The target is the bacterial hydrogenase assembly protein HupF: MCLAIPAKVIELAQDMATVEVGGVHRRISTLMVPELELGDYVITHAGFALHKVQEDDALASLELLRELTEKVPQEGTGE

The starting nanobody, numbered sequentially along its chain: QVKLQESGGGLVQPGESLTLSCAVSVRIDNINALGWYRQAPGKQREMVASILDDGILLYLDSVKGRFTVSRDNTKNTVKLQMNSLKPEDTAIYYCNAIREEGGDAYNYWGQGTQVTVSS

Predicted starting complex, target first:
Amino acid sequence: MCLAIPAKVIELAQDMATVEVGGVHRRISTLMVPELELGDYVITHAGFALHKVQEDDALASLELLRELTEKVPQEGTGE
Amino acid sequence: QVKLQESGGGLVQPGESLTLSCAVSVRIDNINALGWYRQAPGKQREMVASILDDGILLYLDSVKGRFTVSRDNTKNTVKLQMNSLKPEDTAIYYCNAIREEGGDAYNYWGQGTQVTVSS
């Protein structure tokens, strides 16, 4: 299974968007997905939105990533 | 700053071919996406073809099989071969570069070149 990390669109302006992943904001180009709307989730590549993903799939992917990263830091004590 | 200069537009008959070229002012192996967009009168600008930095090629469905996008890293150019041209391909064609710097993206546009296919 190929794991994609979705980003949530939190601002839109012209042919650009601000997206958010894990509290980090990035500015990306929307030229390849001109139908993008606020609150949509997208797969990004190197500075641009590549395609939209369904919200349910995006939230499931983000929950899995959250679980993996939280388990790793909590188990690294003294090792 | 990335500068882009298109050339190769013109007036042609249906079924003919044109090659558009875009000169890029920086090394194109440092650009995240290079491509062609077009805007016909009264319509929104649309992506025609793009080359991603991982080599993936993207095409508008209506041009697949007729148009081919390519790049030449030695000459710092991007080309669009347009075959079997139709009147609906009439538009201003723009070269675009997307470059990521410091986690943020920037769009760079050329001035555009007119392609007219007589009806």
């Amino acid at each position: 299974m190929c794991l994609a990390i979705p980003a949530k669109v939190i601002e839109l302006a012209q042919d650009m968007a601000t997206v958010e992943v894990g509290g980090v904001h990035r500015r990306i180009s929307t030229l390849m997905v001109p139908e993008l709307e606020l609150g949509d989730y997208v797969i990004t590549h190197a500075g641009f939105a590549l395609h939209k993903v369904q919200e349910d799939d995006a939230l499931a992917s983000l929950e899995l990533l959250r679980e993996l990263t939280e388990k790793v830091p909590q188990e690294g004590t003294g090792e | 700053q990335v500068k882009l200069q298109e050339s190769g537009g013109g007036l042609v008959q249906p079924g003919e071919s044109l090659t558009l070229s875009c000169a890029v002012s920086v090394r194109i192996d440092n650009i995240n996406a290079l491509g062609w967009y077009r805007q016909a009168p009264g319509k929104q600008r649309e992506m025609v073809a793009s080359i991603l930095d991982d080599g993936i090629l993207l095409y508008l469905d209506s041009v697949k099989g007729r148009f081919t996008v390519s790049r030449d890293n030695t000459k710092n150019t991007v080309k669009l071969q347009m075959n079997s041209l139709k009147p609906e391909d009439t538009a201003i064609y723009y070269c675009n570069a997307i470059r990521e710097e410091g986690g943020d993206a920037y769009n760079y546009w050329g001035q555009g070149t007119q392609v007219t296919v007589s009806s």

All structures and effects on binding here were computed, not measured.

## Candidate 1

With I98S and G103F, predicted binding suffered. In the incumbent, the best design so far, CDR3's Ile98 rested against the target's Ser29 and Phe48, while Gly103 hydrogen-bonded through its backbone to the target's Arg26. Serine offers less nonpolar surface and phenylalanine adds bulk, but the candidate could not be placed reliably, leaving the cause open.

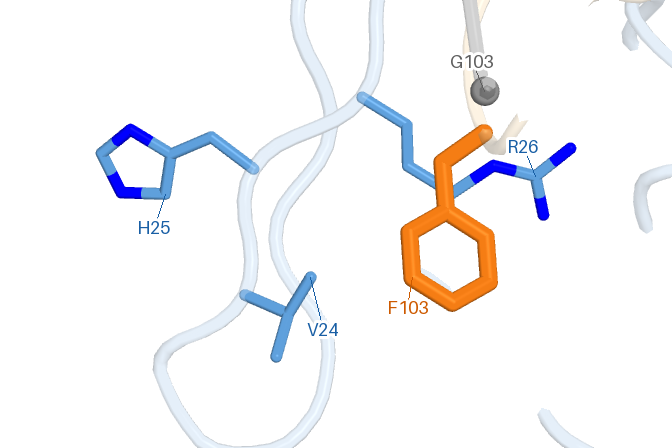
G103F, overlaid on the earlier pose near the target's Val24, His25 and Arg26, with the old side chain gray, the new one orange and target residues blue. Each close-up shows one of several predicted models, with close polar atoms joined by dashes; some don't hold up in repeat predictions, and the text doesn't count them.

## Candidate 2

Under I98M and E100D, computed affinity went down. Glu100 had formed a salt bridge with the target's Arg26 and lain against its Ala46 and Gly47. Aspartate keeps the charge with less reach, and methionine is more flexible than isoleucine. No dependable complex emerged to show which mattered.

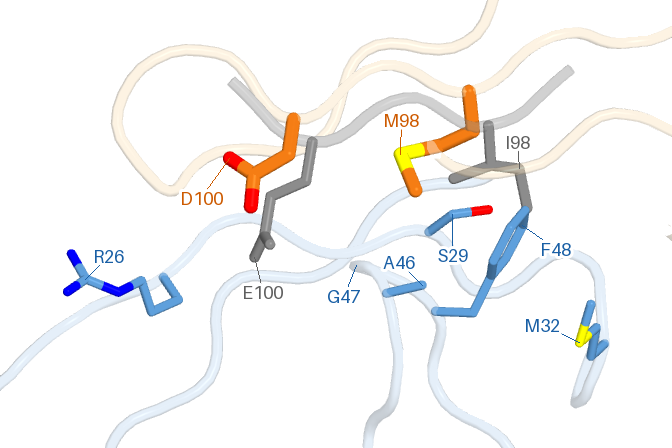
I98M and E100D near the target's Arg26, Ser29 and Phe48.

## Candidate 3

The variant carrying S50N, G103Q, D104S and N107D was predicted to bind less strongly than the incumbent. Ser50 had only grazed the target, but Asp104 had hydrogen-bonded to the backbone of the target's Arg27, and Asn107 to its Ser29 and Asp15 backbone. Aspartate at 107 cannot donate hydrogen bonds and might repel Asp15, though the pose was too uncertain to tell.

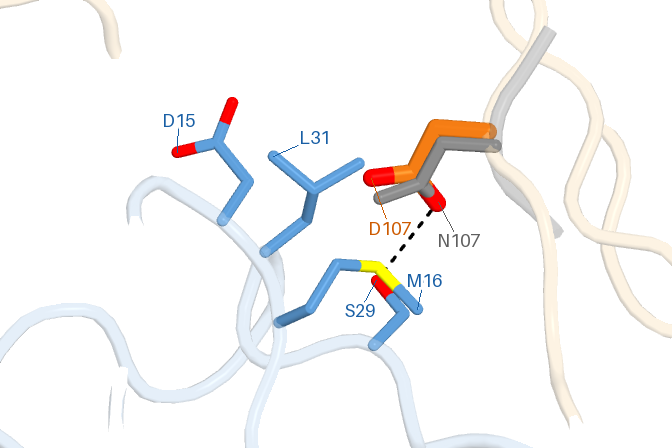
N107D near the target's Asp15, Ser29 and Leu31.

## Candidate 4

A105S and Y106S weakened modelled affinity. Ala105 had paired backbone to backbone with the target's Arg27 and nestled against its Ile28 and Gly47, whereas Tyr106 only brushed Arg27. A hydroxyl may suit that snug spot less than a plain methyl, but the new contacts could not be established.

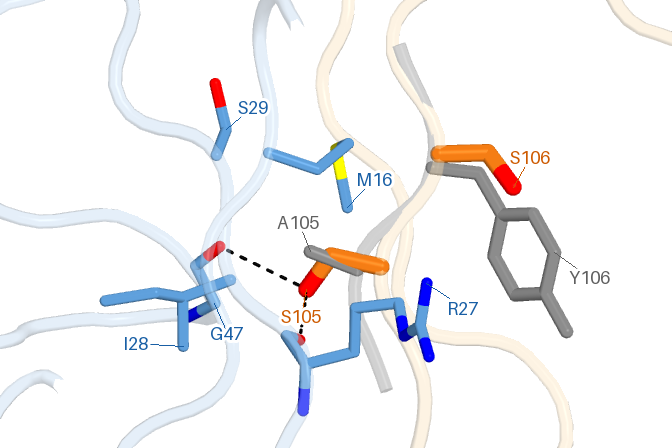
A105S and Y106S near the target's Arg27, Ile28 and Gly47.

## Candidate 5

With I98V, D104S and N107T, expected binding suffered badly. All three shortened CDR3 side chains that had touched the target. Threonine may not reproduce Asn107's hydrogen bonds, although no trustworthy arrangement was found to check this.

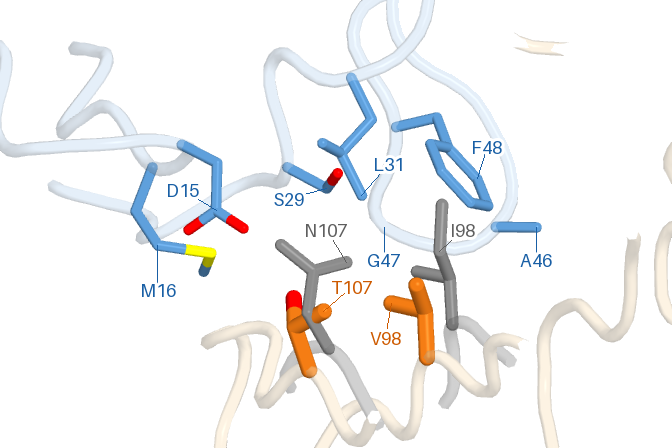
I98V and N107T near the target's Asp15, Ser29 and Phe48.

## Candidate 6

Under N32S, N96S, D104F and A105K, predicted affinity fell sharply. CDR1's Asn32 had leaned on the target's Ala46, and Asn96 had skimmed its Leu31. Lysine put a long, positive side chain where Ala105 had fitted beside the target's Arg27. That is a plausible liability, but the placement was unresolved and all four mutations remained suspects.

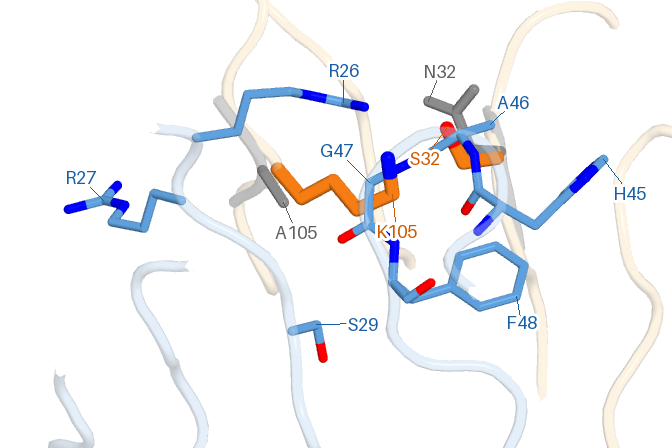
A105K and N32S, overlaid on the earlier pose near the target's Arg27, Ala46 and Gly47.

## Candidate 7

The D54T, E100D and D104H variant was computed to bind more strongly, and it became the incumbent. In CDR2, Thr54 settled against the target's His45, which aspartate had hardly reached. Asp100 gave up the salt bridge but stayed on the target's Ala46 and Gly47. His104 both hydrogen-bonded to and lay against the target's Arg27, and Gly103 gained a backbone pairing with that residue. The closer fit may have outweighed the lost charge pair.

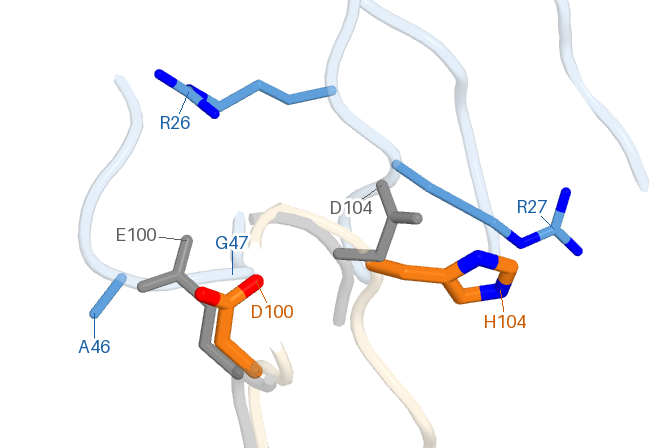
E100D and D104H near the target's Arg26, Arg27, Ala46 and Gly47.

## Candidate 8

I31F, A33L and G103V greatly weakened predicted affinity. Binder position 31 made no steady contact before or after. Ala33 had touched the target's Phe48, but Leu33 met its Leu50 instead, and Val103 lost the pairing with its Arg27. The binder's Leu52 and Ala105 also let go of the target's Met32 and Ile28, respectively. The combined bulk may have unsettled the fit.

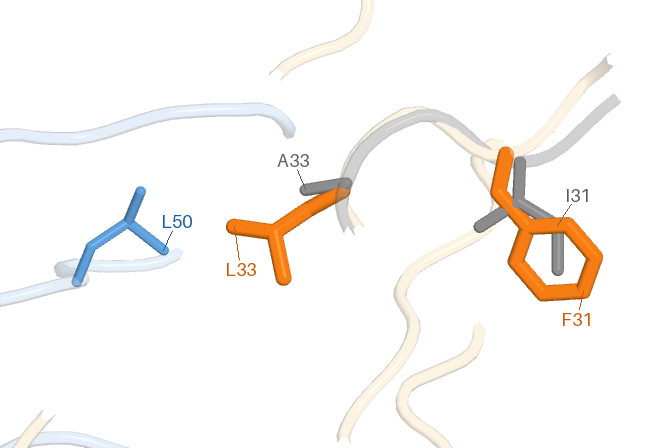
A33L and I31F near the target's Leu50, with the old binder overlaid on the new pose.

## Candidate 9

With L58K and I98V, modelled binding deteriorated severely. CDR2's Leu58 had only just reached the target's Met32, and valine trimmed a single carbon from the side chain facing its Ser29 and Phe48. The candidate found no convincing position, and the old contacts did not explain so large a drop.

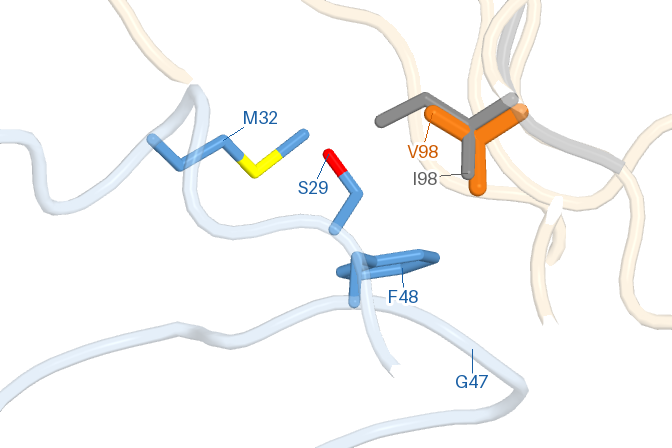
I98V near the target's Ser29, Met32 and Phe48.

## Candidate 10

Under I98V and G103V, expected affinity declined. Val98 still touched the target's Ser29 and Phe48, and Val103 kept the backbone bond to its Arg27. The visible loss was indirect: Ala105 came off the target's Ile28, suggesting a small shift in CDR3.

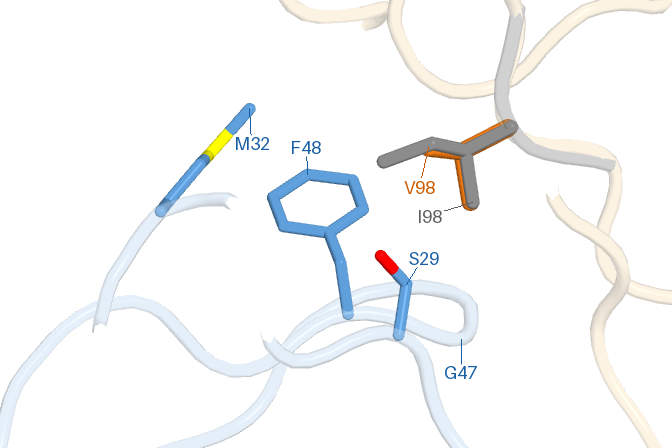
I98V beside the target's Ser29, Gly47 and Phe48.

## Candidate 11

The N32D, D53E and Y106W variant was predicted to bind less tightly than the incumbent. Asp32 reached the target's Phe48 as well as Ala46, Glu53 kept the hydrogen bond to its His45 and also lay against it, and Trp106 grazed its Met16. These added contacts did not explain the loss, though a charge beside nonpolar Phe48 may have been costly.

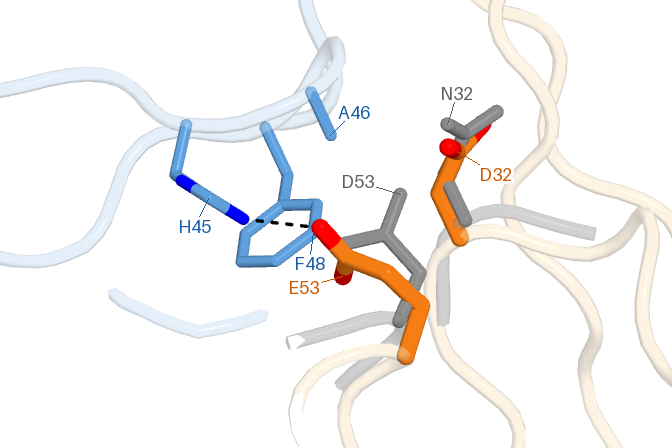
N32D and D53E near the target's His45, Ala46 and Phe48.

## Candidate 12

L52N and D100G cut computed affinity drastically. Leu52 had covered the target's Met32 and Phe48, a greasy surface that a polar amide would be expected to suit poorly. Glycine removed the side chain resting on the target's Ala46 and Gly47. With no credible complex, the two effects could not be separated.

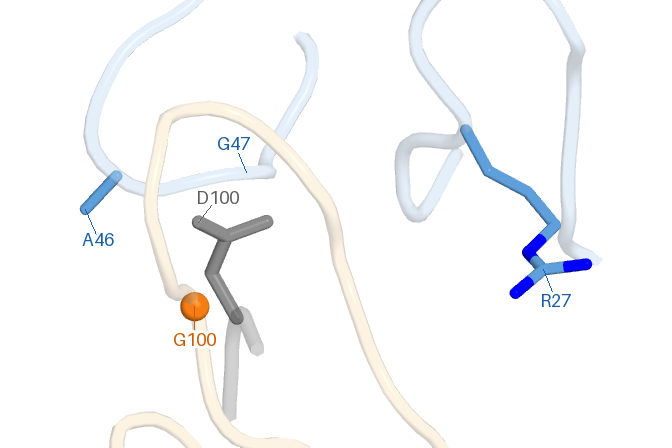
D100G near the target's Arg27, Ala46 and Gly47.

## Candidate 13

With N96I and I98V, predicted binding improved, making this the new incumbent. Ile96 pressed against the target's Leu31, which asparagine had scarcely touched, and Val98 added Leu31 to its existing contacts. The framework's Tyr37 gained a hydrogen bond to Leu31's backbone, while Ala33 and Ser50 reached the target's Met32. Gly103 and Ala105 lost their backbone pairings with the target's Arg27.

I98V had previously appeared only in losing candidates, so its nonpolar partner at 96 plausibly made the difference, although N96I was never tried alone.

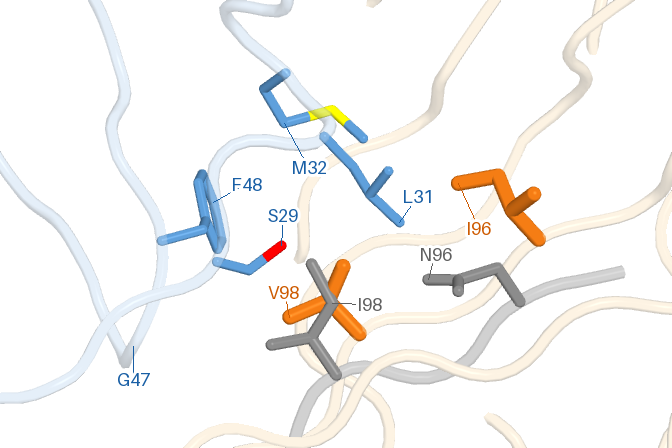
N96I and I98V near the target's Ser29, Leu31 and Phe48.

## Candidate 14

Under L52F and N107L, modelled affinity plunged. Leucine at 107 could not make asparagine's side-chain hydrogen bonds to the target's Asp15 and Ser29, and phenylalanine at 52 may have crowded the target's Phe48. Both explanations were tentative, since the binder's position was uncertain.

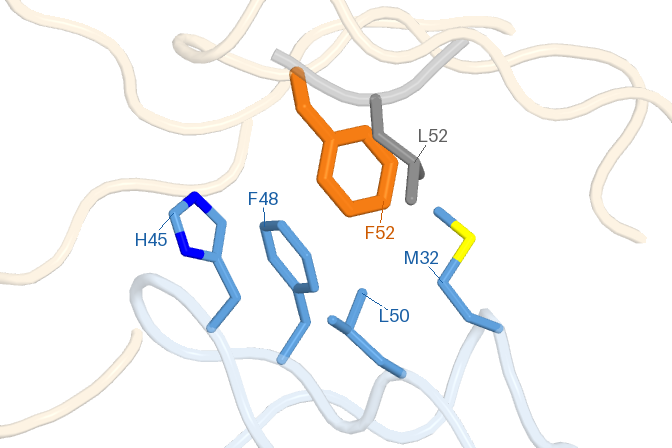
L52F near the target's Met32, His45 and Phe48.

## Candidate 15

The V98L, A105S and N107A variant was expected to bind more weakly, and it adopted a different pose. Leu98 left the target's Ser29 and Leu31 for Met32, keeping Phe48. Ser105 traded the target's Ile28 and Gly47 for Phe48 and a hydrogen bond to Ala46's backbone. Ala107 also moved onto Phe48, without asparagine's hydrogen bonds. The original residues may have held CDR3 in register.

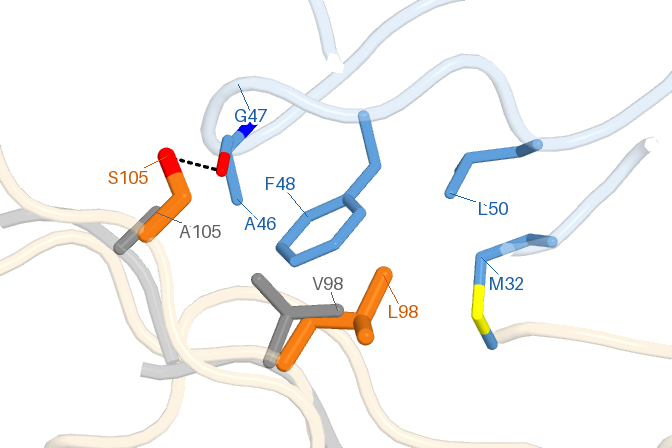
V98L and A105S near the target's Met32, Ala46 and Phe48, with the old binder overlaid on the new pose.

## Candidate 16

N32G, A33L, L58K and G103V improved predicted affinity, and all four were kept. Gly32 largely withdrew from the target's Ala46 and Phe48, while the larger Leu33 held Ala33's contacts with Met32 and Phe48. Lys58 lay on Met32 as leucine had, and Val103 restored a backbone bond to the target's Arg27. The binder's Met47, Asp53 and His104 gained contact with the target's Leu31, His45 and Arg27, respectively, while Ser50, Thr54 and Val98 each lost a contact.

A33L, L58K and G103V had all featured in earlier losses. Glycine perhaps made room for Leu33, or the remodelled surface around Ile96 accommodated the new residues.

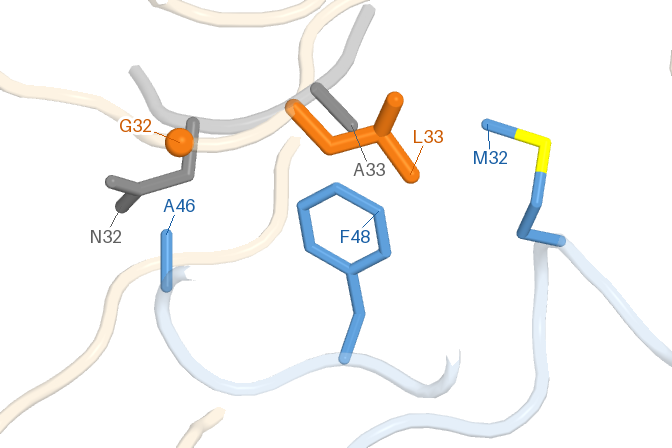
A33L and N32G near the target's Met32, Ala46 and Phe48.

## What HupF wants from a binder

Candidate 16 was the best overall, combining its mutations with those of candidates 7 and 13. It was predicted to bind far better than the start, with a moderately confident interface.

Its sequence: QVKLQESGGGLVQPGESLTLSCAVSVRIDNIGLLGWYRQAPGKQREMVASILDTGILKYLDSVKGRFTVSRDNTKNTVKLQMNSLKPEDTAIYYCIAVRDEGVHAYNYWGQGTQVTVSS

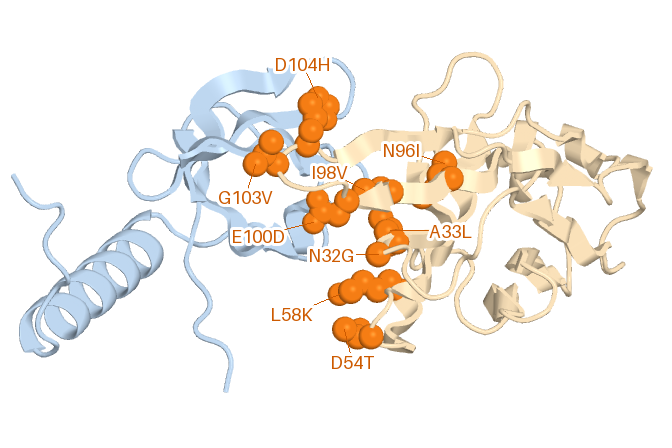
The final complex, with the target pale blue, the binder pale orange and side chains differing from the start as orange spheres.

The predictions favored nonpolar cover for the target's Leu31, Met32 and Phe48. The binder's Tyr37, Met47, Ile96 and Trp109 surrounded Leu31, Leu33 bridged Met32 and Phe48, and Leu52 lay on Phe48, with Val98 nearby on the target's Ser29.

They also favored a CDR3 that followed the target's Arg27 strand, pairing through the backbones of Val103 and a small Ala105, with His104 against the arginine and Asp100 on the target's Ala46 and Gly47. Polar anchors completed the interface: Asp53 to the target's His45, Asn107 to its Ser29 and Asp15 backbone, and the framework's Arg45 in a salt bridge with Asp15.

The changes to avoid were replacing Leu52, Ala105 or Asn107, or putting anything but isoleucine or valine at 98. Every such candidate lost predicted affinity, though always alongside other mutations. Valine at 98 and 103, leucine at 33 and lysine at 58 were favored only in certain combinations, so they are best judged together with their neighbors.